# Fitting a nanobody to uracil phosphoribosyltransferase

An exposed strand lined with arginines poses two chemical problems: its backbone needs hydrogen-bond partners, and its long, charged side chains need compatible neighbours. The site studied here, on Aeropyrum pernix uracil phosphoribosyltransferase, posed both. Nothing was measured in a lab; every structure and outcome was computed.

Target sequence: MVAAVRVIGGETPLARYVLKVLRDRTTGFPEFRRYVRIAGSILAVYIAGELGWVEEEVETPLGAKAKELAPAGPVYLVGILGASLPMVEGFASMMPEARIALVAARRVEEPGRLKIEVYYSRLPRMFDGPAVVLDPMLATGKTVAEAVRLARDRGASKVVIGSIIASRQGVEYISSLYGDTPIYTLALDPELDENYFIVPGLGDAGDRALGVEP

Starting nanobody: EVQLVESGGGVVQPGGSLRLSCAASGFTFSSYRLYWYRQAAGIERELIASITSGGSTDYVDSVKGRFTISRDNSENTMYLQMNSLRAEDTGLYYCARTYTWEVTYEGKTTEWEEYDYWGQGTLVTVSS

Here is the predicted structure of the unmutated complex.
């Protein structure tokens, strides 16, 4: 099974405008951070269709009734620590009842392979609703895959991935492990460089969001 | 749509017994740790007993040996058997659900719980 990939840049010019700001090397860190937050909000609009909803009737100030939608239950955001913080906040601003889980990972040197170690996490013992894994850069996919595994092992009924830029390699890696996990990204870029940066990408999202010049 | 509904409260004489029930719906009952709290007039809610998903129990000292918490996962119901009741046991009895957050740092895991759903309460009055 191949994971469904939605490339939001093909669906709204607003995503392309956000990408223009984020990709531009001259964008300074306050504006970069602001637009990472905006990207998170855009992702929420598109990812909402993967989440569960129920009809609810409300009474307006006119005394009239209208049928609208509410979340069917809890929604969890799983932030990959580093540059995801503004992205998570942007997403949460669109769904304020969402609960936030956190994962921090680091690269561990081992002969013959790239190994990722989750050294810090704050996770519910059980996800009693869908989980949205958020990482601005789906590069190799290894850290995101570990976050997906943690959510699934803890009972998440559905896992969805949101990124700003995904690489072809990262999408293929996730599909090989979790073919039923949808991926939403503003852009899908063709390759990684020798240091695993997405090309053309936007540089180092963490450095740019935290006030380190590219 | 998570619901917790308490029942079984009433008026009893000192030394008597009551059995409270907490009927649950809208979630996977067997997966959650559950709690009984009570609240006497003018006092904050007091934890009295808990039971884990696996059936392990814990009690505050003031009820130990007199109260027994249990659960029946096939009936989605938690119970509190209260024996040797005293006037100070008078209050509104609530059941509550939490979910557990786990923080893992450098291979060490700690837990804490957040209360996310409460019942409406059932009144227990111990008086002569």
């Amino acid at each position: 099974m191949v994971a469904a990939v939605r490339v939001i840049g093909g669906e709204t010019p607003l995503a392309r405008y956000v990408l223009k700001v984020l990709r531009d090397r001259t964008t300074g860190f306050p504006e970069f951070r602001r637009y990472v937050r905006i990207a998170g909000s855009i992702l929420a609009v598109y990812i909402a269709g993967e989440l569960g909803w129920v009809e609810e009737e409300v009474e307006t100030p006119l005394g009239a009734k209208a049928k609208e939608l509410a979340p069917a239950g809890p929604v969890y955001l799983v932030g990959i620590l580093g540059a995801s913080l503004p992205m998570v906040e942007g997403f949460a601003s669109m769904m304020p009842e969402a609960r936030i889980a956190l994962v921090a990972a680091r690269r561990v040197e081992e002969p013959g392979r790239l190994k990722i170690e989750v050294y810090y996490s704050r996770l519910p013992r059980m996800f009693d609703g869908p989980a949205v894994v958020l990482d601005p850069m789906l590069a190799t996919g290894k850290t995101v895959a570990e976050a997906v595994r943690l959510a699934r092992d803890r009972g998440a009924s559905k896992v969805v991935i949101g990124s700003i830029i995904a690489s072809r390699q990262g999408v293929e890696y996730i599909s090989s492990l979790y073919g039923d996990t949808p991926i939403y990204t503003l852009a899908l870029d063709p390759e990684l460089d020798e240091n695993y940066f997405i090309v053309p990408g936007l540089g180092d999202a963490g450095d740019r969001a935290l006030g380190v010049e590219p | 749509e998570v619901q917790l509904v308490e029942s079984g409260g009433g008026v009893v004489q000192p030394g008597g017994s009551l059995r409270l029930s907490c009927a649950a719906s809208g979630f996977t009952f067997s997966s959650y740790r559950l709690y009984w709290y009570r609240q006497a007039a003018g006092i904050e809610r007091e934890l009295i007993a808990s039971i884990t998903s696996g059936g392990s129990t814990d009690y505050v000292d003031s009820v130990k040996g007199r109260f027994t918490i249990s659960r029946d996962n096939s009936e989605n119901t938690m119970y509190l058997q209260m024996n040797s009741l005293r006037a100070e046991d008078t209050g509104l009895y609530y059941c509550a659900r939490t979910y557990t957050w786990e923080v893992t740092y450098e291979g060490k895991t700690t837990e804490w719980e957040e209360y996310d759903y409460w019942g409406q309460g059932t009144l227990v009055t111990v008086s002569s």

Numbering is sequential along each chain, with no antibody scheme.

Initially, the binder's CDR3 loop ran along the strand, with T100, E102, T104 and E106 bonding backbone to backbone with target R125, L123, S121 and Y119, respectively. In CDR1, binder Y32 lay against target M126 and D128. Each variant was made from, and compared with, the best design so far, called the baseline.

## 1. S53T

When S53T was put into the binder, predicted affinity held. Threonine added a methyl group in CDR2, but neither residue made steady contact with the target. The starting design remained the baseline.

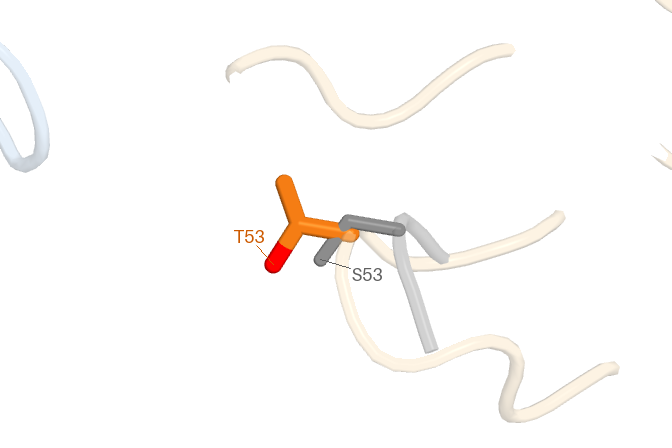
S53T, with the old side chain gray and the new one orange; target residues, blue in close-ups, are too distant to appear here. The close-ups each come from a single predicted structure, whose polar contacts are dashed; some don't hold up in repeat predictions, and the text doesn't count them.

## 2. L34M/V103E/L123T

For L34M/V103E/L123T, the computed binding verdict was neutral. Binder V103 had rested against target Y120 and R122, whereas glutamate touched only Y120 and hydrogen-bonded to it. Binder positions 34 (CDR1) and 123 (framework) stayed off the interface. Elsewhere, binder D116 lost its salt bridge to target R99, so gains and losses may have cancelled. Nothing was kept.

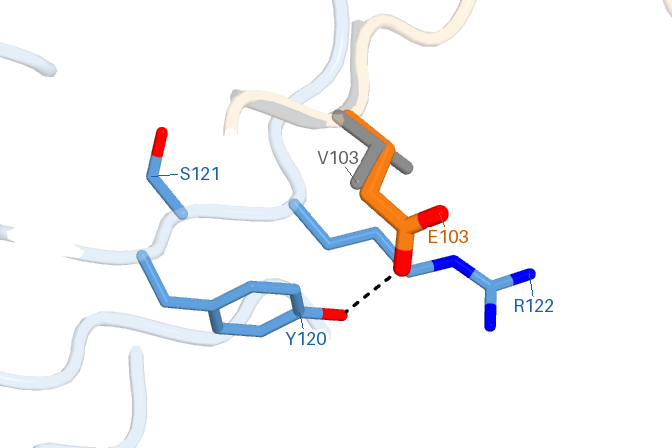
V103E beside target Y120, S121 and R122.

## 3. V11L/G91A/E113Y

The V11L/G91A/E113Y variant was expected to bind on par with the baseline. Neither the two framework residues nor E113 in CDR3 had steadily engaged the target. The variant could not be placed reliably, leaving its contacts unknown, and it was set aside.

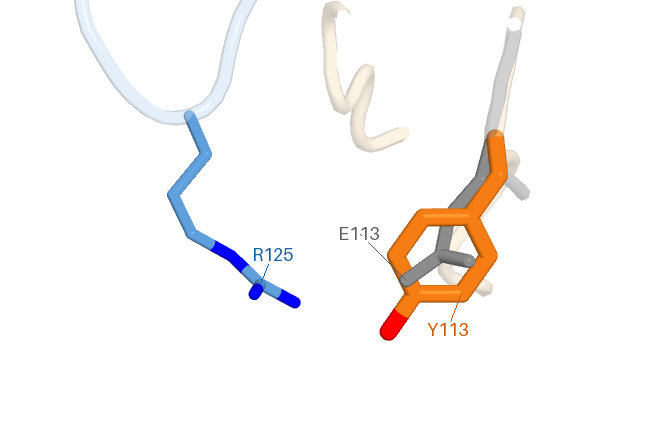
E113Y with target R125.

## 4. T100E

For T100E, binding was predicted to fall. Binder T100 had paired with the backbone of target R125 and leaned against that residue. Glutamate beside arginine looked chemically reasonable, but no dependable arrangement of the complex emerged, so contacts could not explain the loss. The baseline kept threonine.

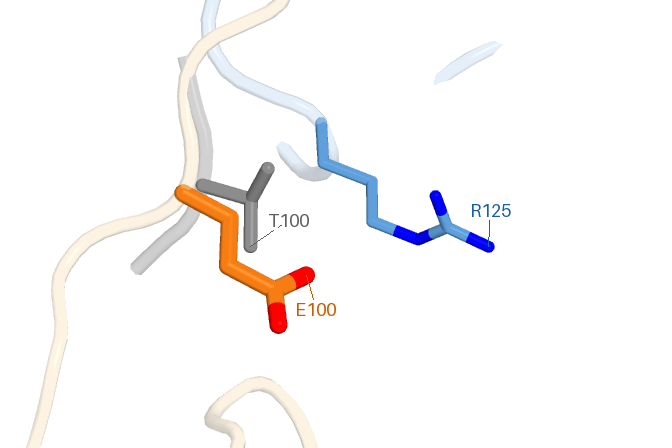
T100E with target R125.

## 5. Y35S/S50T/G91A/V103E

When Y35S/S50T/G91A/V103E went into the binder, predicted affinity rose, and this became the baseline. Binder E103 again hydrogen-bonded to target Y120, while positions 35 (CDR1), 50 (CDR2) and 91 (framework) had no steady target partners.

The contacts around CDR1 shifted. Binder Y32 and R97 let go of target D128, Y32 settled against target G73 and P74, and binder S31 bonded to the backbone of target A72. This rearrangement may have helped, but no single mutation could be credited: V103E and G91A had each appeared in a neutral variant.

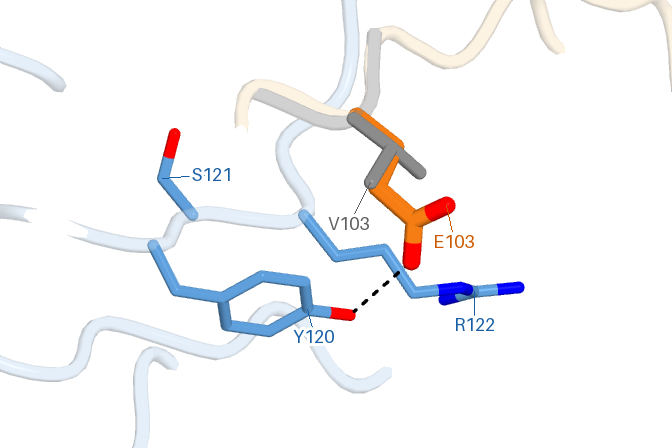
V103E with target Y120, S121 and R122.

## 6. L34M

For L34M, the predicted verdict on binding was neutral. One hydrophobic CDR1 side chain replaced another, neither engaging the target. New contacts elsewhere, including binder W101 against target Y76, brought no evident benefit, and leucine stayed.

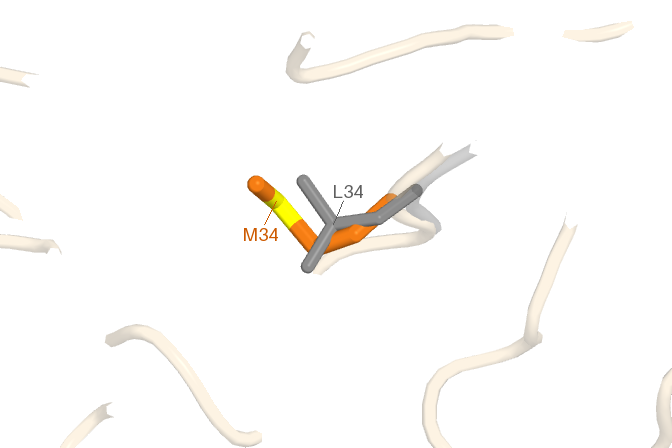
L34M, with no target residue close enough to draw.

## 7. L34I/D61E/E75K

The L34I/D61E/E75K variant was expected to bind about as well as the baseline. All three positions lay off the interface, which may explain why even the framework charge reversal at 75 was tolerated. Binder R33 gained a salt bridge to target D128, but the mutations were not retained.

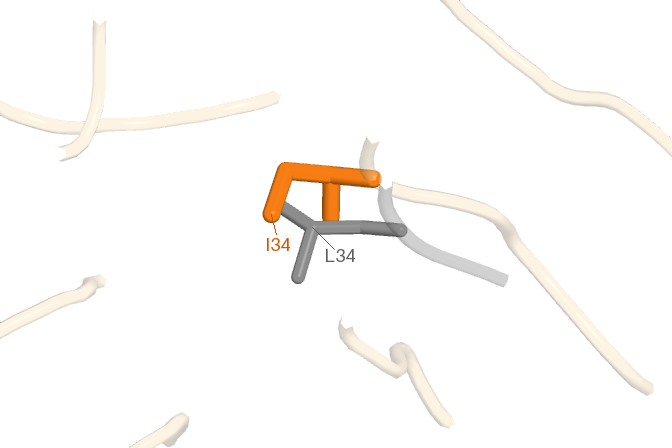
L34I, with no target residue within drawing range.

## 8. R97H

For R97H, binding was expected to fall. In the baseline, binder R97 at the base of CDR3 formed a salt bridge with target E97. Histidine is shorter and mostly uncharged at neutral pH, so it probably could not replace that pairing, although the variant's placement was too uncertain to check. Arginine stayed.

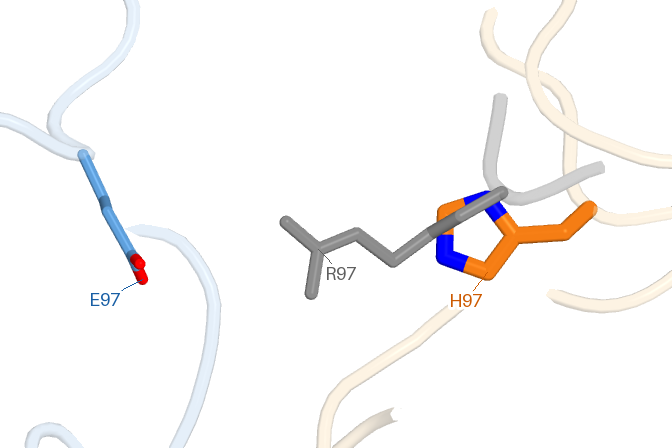
Binder mutation R97H with target E97.

## 9. T100E

When T100E was put into this baseline, predicted affinity rose, and the mutation was carried forward. Glutamate preserved threonine's backbone bond and packing with target R125 and added a salt bridge to it.

The same mutation had been unfavorable in variant 4, so charge matching alone was an incomplete explanation. The mutations adopted in variant 5 plausibly seated the binder so that it could use the new charge.

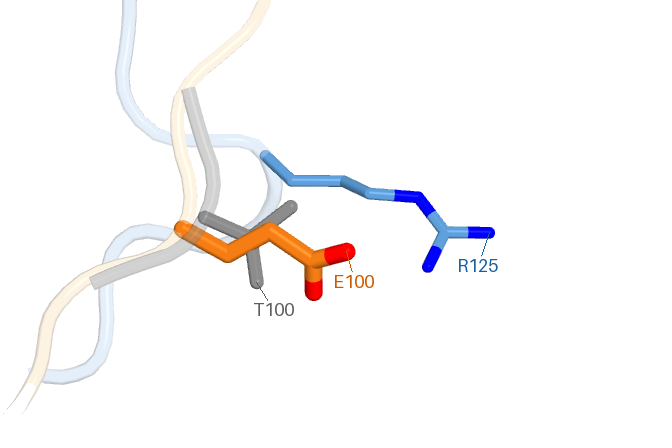
T100E beside target R125.

## 10. E106Y

For E106Y, the modelled binding verdict was neutral. Binder E106, in CDR3, had formed a salt bridge with target R106 while sitting near the like charge of target E117. Tyrosine gave up both attraction and repulsion, kept the backbone bond to target Y119 and packed against that residue. Binder E100 also lost its salt bridge. The changes apparently balanced, and glutamate stayed.

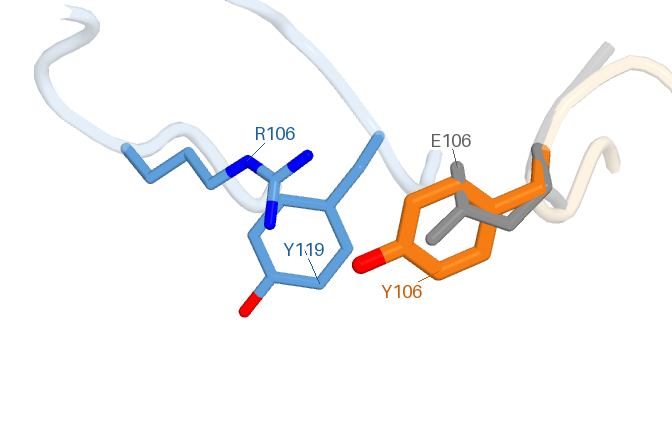
E106Y with target R106 and Y119.

## 11. G65S

The G65S variant was expected to match the baseline in binding. Neither residue at this framework position engaged the target. Binder R97 and Y117 lost their polar links to target E97 without evident cost, suggesting that the R97H penalty involved more than a missing salt bridge. The baseline was unchanged.

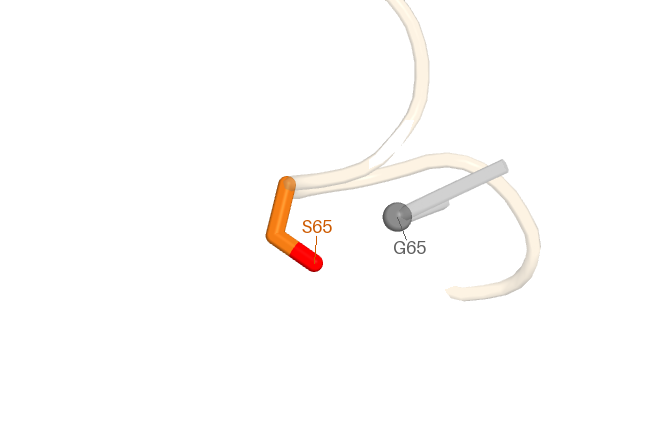
G65S, with no target residue near enough to show.

## 12. L34M/L92T

For L34M/L92T, binding was predicted to hold. Threonine made framework position 92 more polar, but neither site steadily touched the target. Binder Y117 gained packing against target E97, while binder T28 lost a hydrogen bond to target A72. The pair was not adopted.

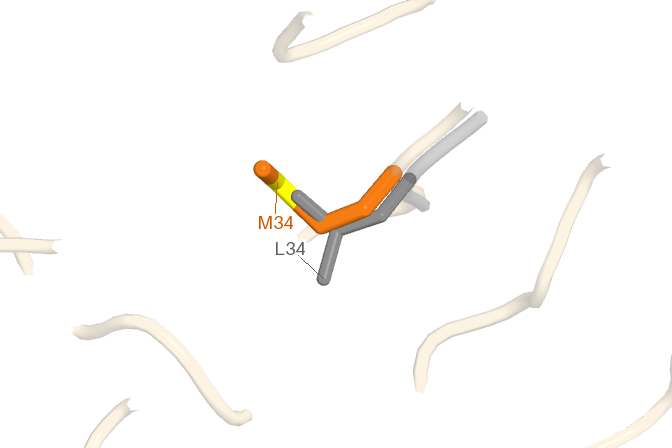
L34M, with the target too distant to draw.

## 13. Y37V/G65S/L92T

With Y37V/G65S/L92T in the binder, predicted affinity rose, and all three joined the baseline. These framework positions made no steady target contact before or after, so contacts did not explain the gain. Y37V was the only mutation not already seen in a neutral variant, but it was never tried alone, and the combination may have mattered.

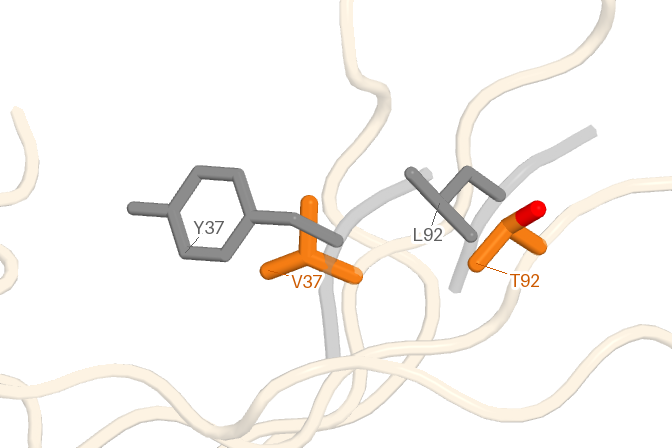
Y37V and L92T, with no target residue close enough to draw.

## 14. F27D

For F27D, the predicted binding verdict was strongly unfavorable. Binder F27, in CDR1, had only grazed target E56, and aspartate merely brushed target A72 and G73. However, binder S31 lost its bond to target A72, and binder Y32 lost its packing against target G73 and P74. Phenylalanine here commonly supports the CDR1 fold, so a small, charged replacement may have unsettled the loop. The mutation was discarded.

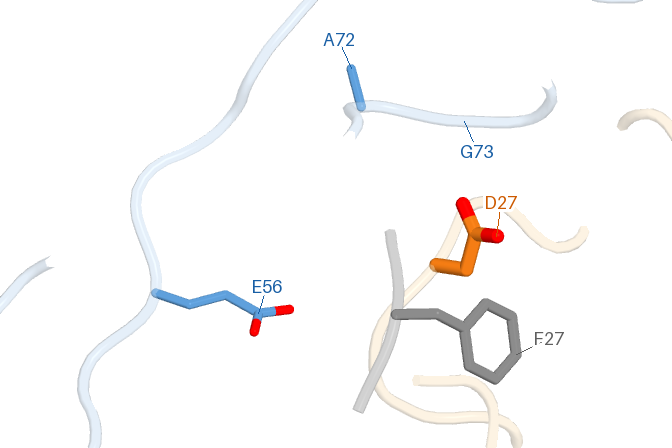
F27D with target E56, A72 and G73.

## The final design

The best design was variant 13, carrying Y35S/Y37V/S50T/G65S/G91A/L92T/T100E/V103E. Its predicted binding was far better than the starting design's, with moderate confidence in the modelled interface.

Final sequence: EVQLVESGGGVVQPGGSLRLSCAASGFTFSSYRLSWVRQAAGIERELIATITSGGSTDYVDSVKSRFTISRDNSENTMYLQMNSLRAEDTATYYCARTYEWEETYEGKTTEWEEYDYWGQGTLVTVSS

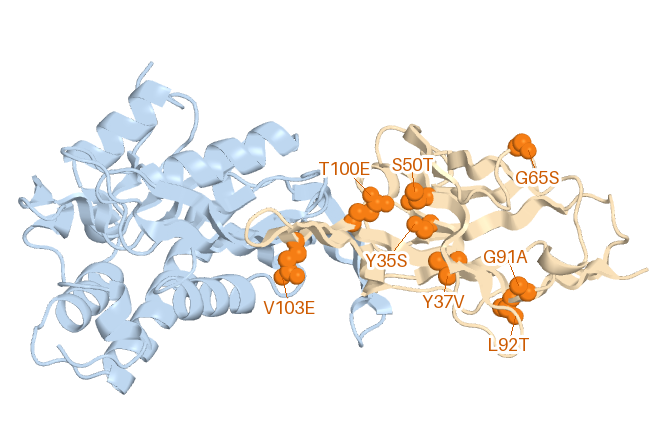
The final complex, with the target pale blue, the binder pale orange and side chains that differ from the start as orange spheres.

## What this target wants

The predictions favored an extended CDR3, with binder positions 100, 102, 104 and 106 pairing along the target strand. Acidic side chains met its arginines: binder E100 and E111 at target R125, E102 at target R154, and E114 and D116 at target R99. Binder aromatics Y99, W101, Y105 and W112 supplied packing, though none was tested by mutation. Binder position 106 accepted glutamate or tyrosine, E103 offered a hydrogen bond to target Y120, and glutamate at 100 helped only after other mutations.

At a second patch, the favored design placed binder hydroxyl residues T28 and S31 and aromatic Y32 against the target's A72–P74 loop. The predictions argued against replacing binder F27 with aspartate or R97 with histidine. They also cautioned against judging a residue by its contacts alone, since both a gain and the largest loss came from positions that scarcely met the target, if at all.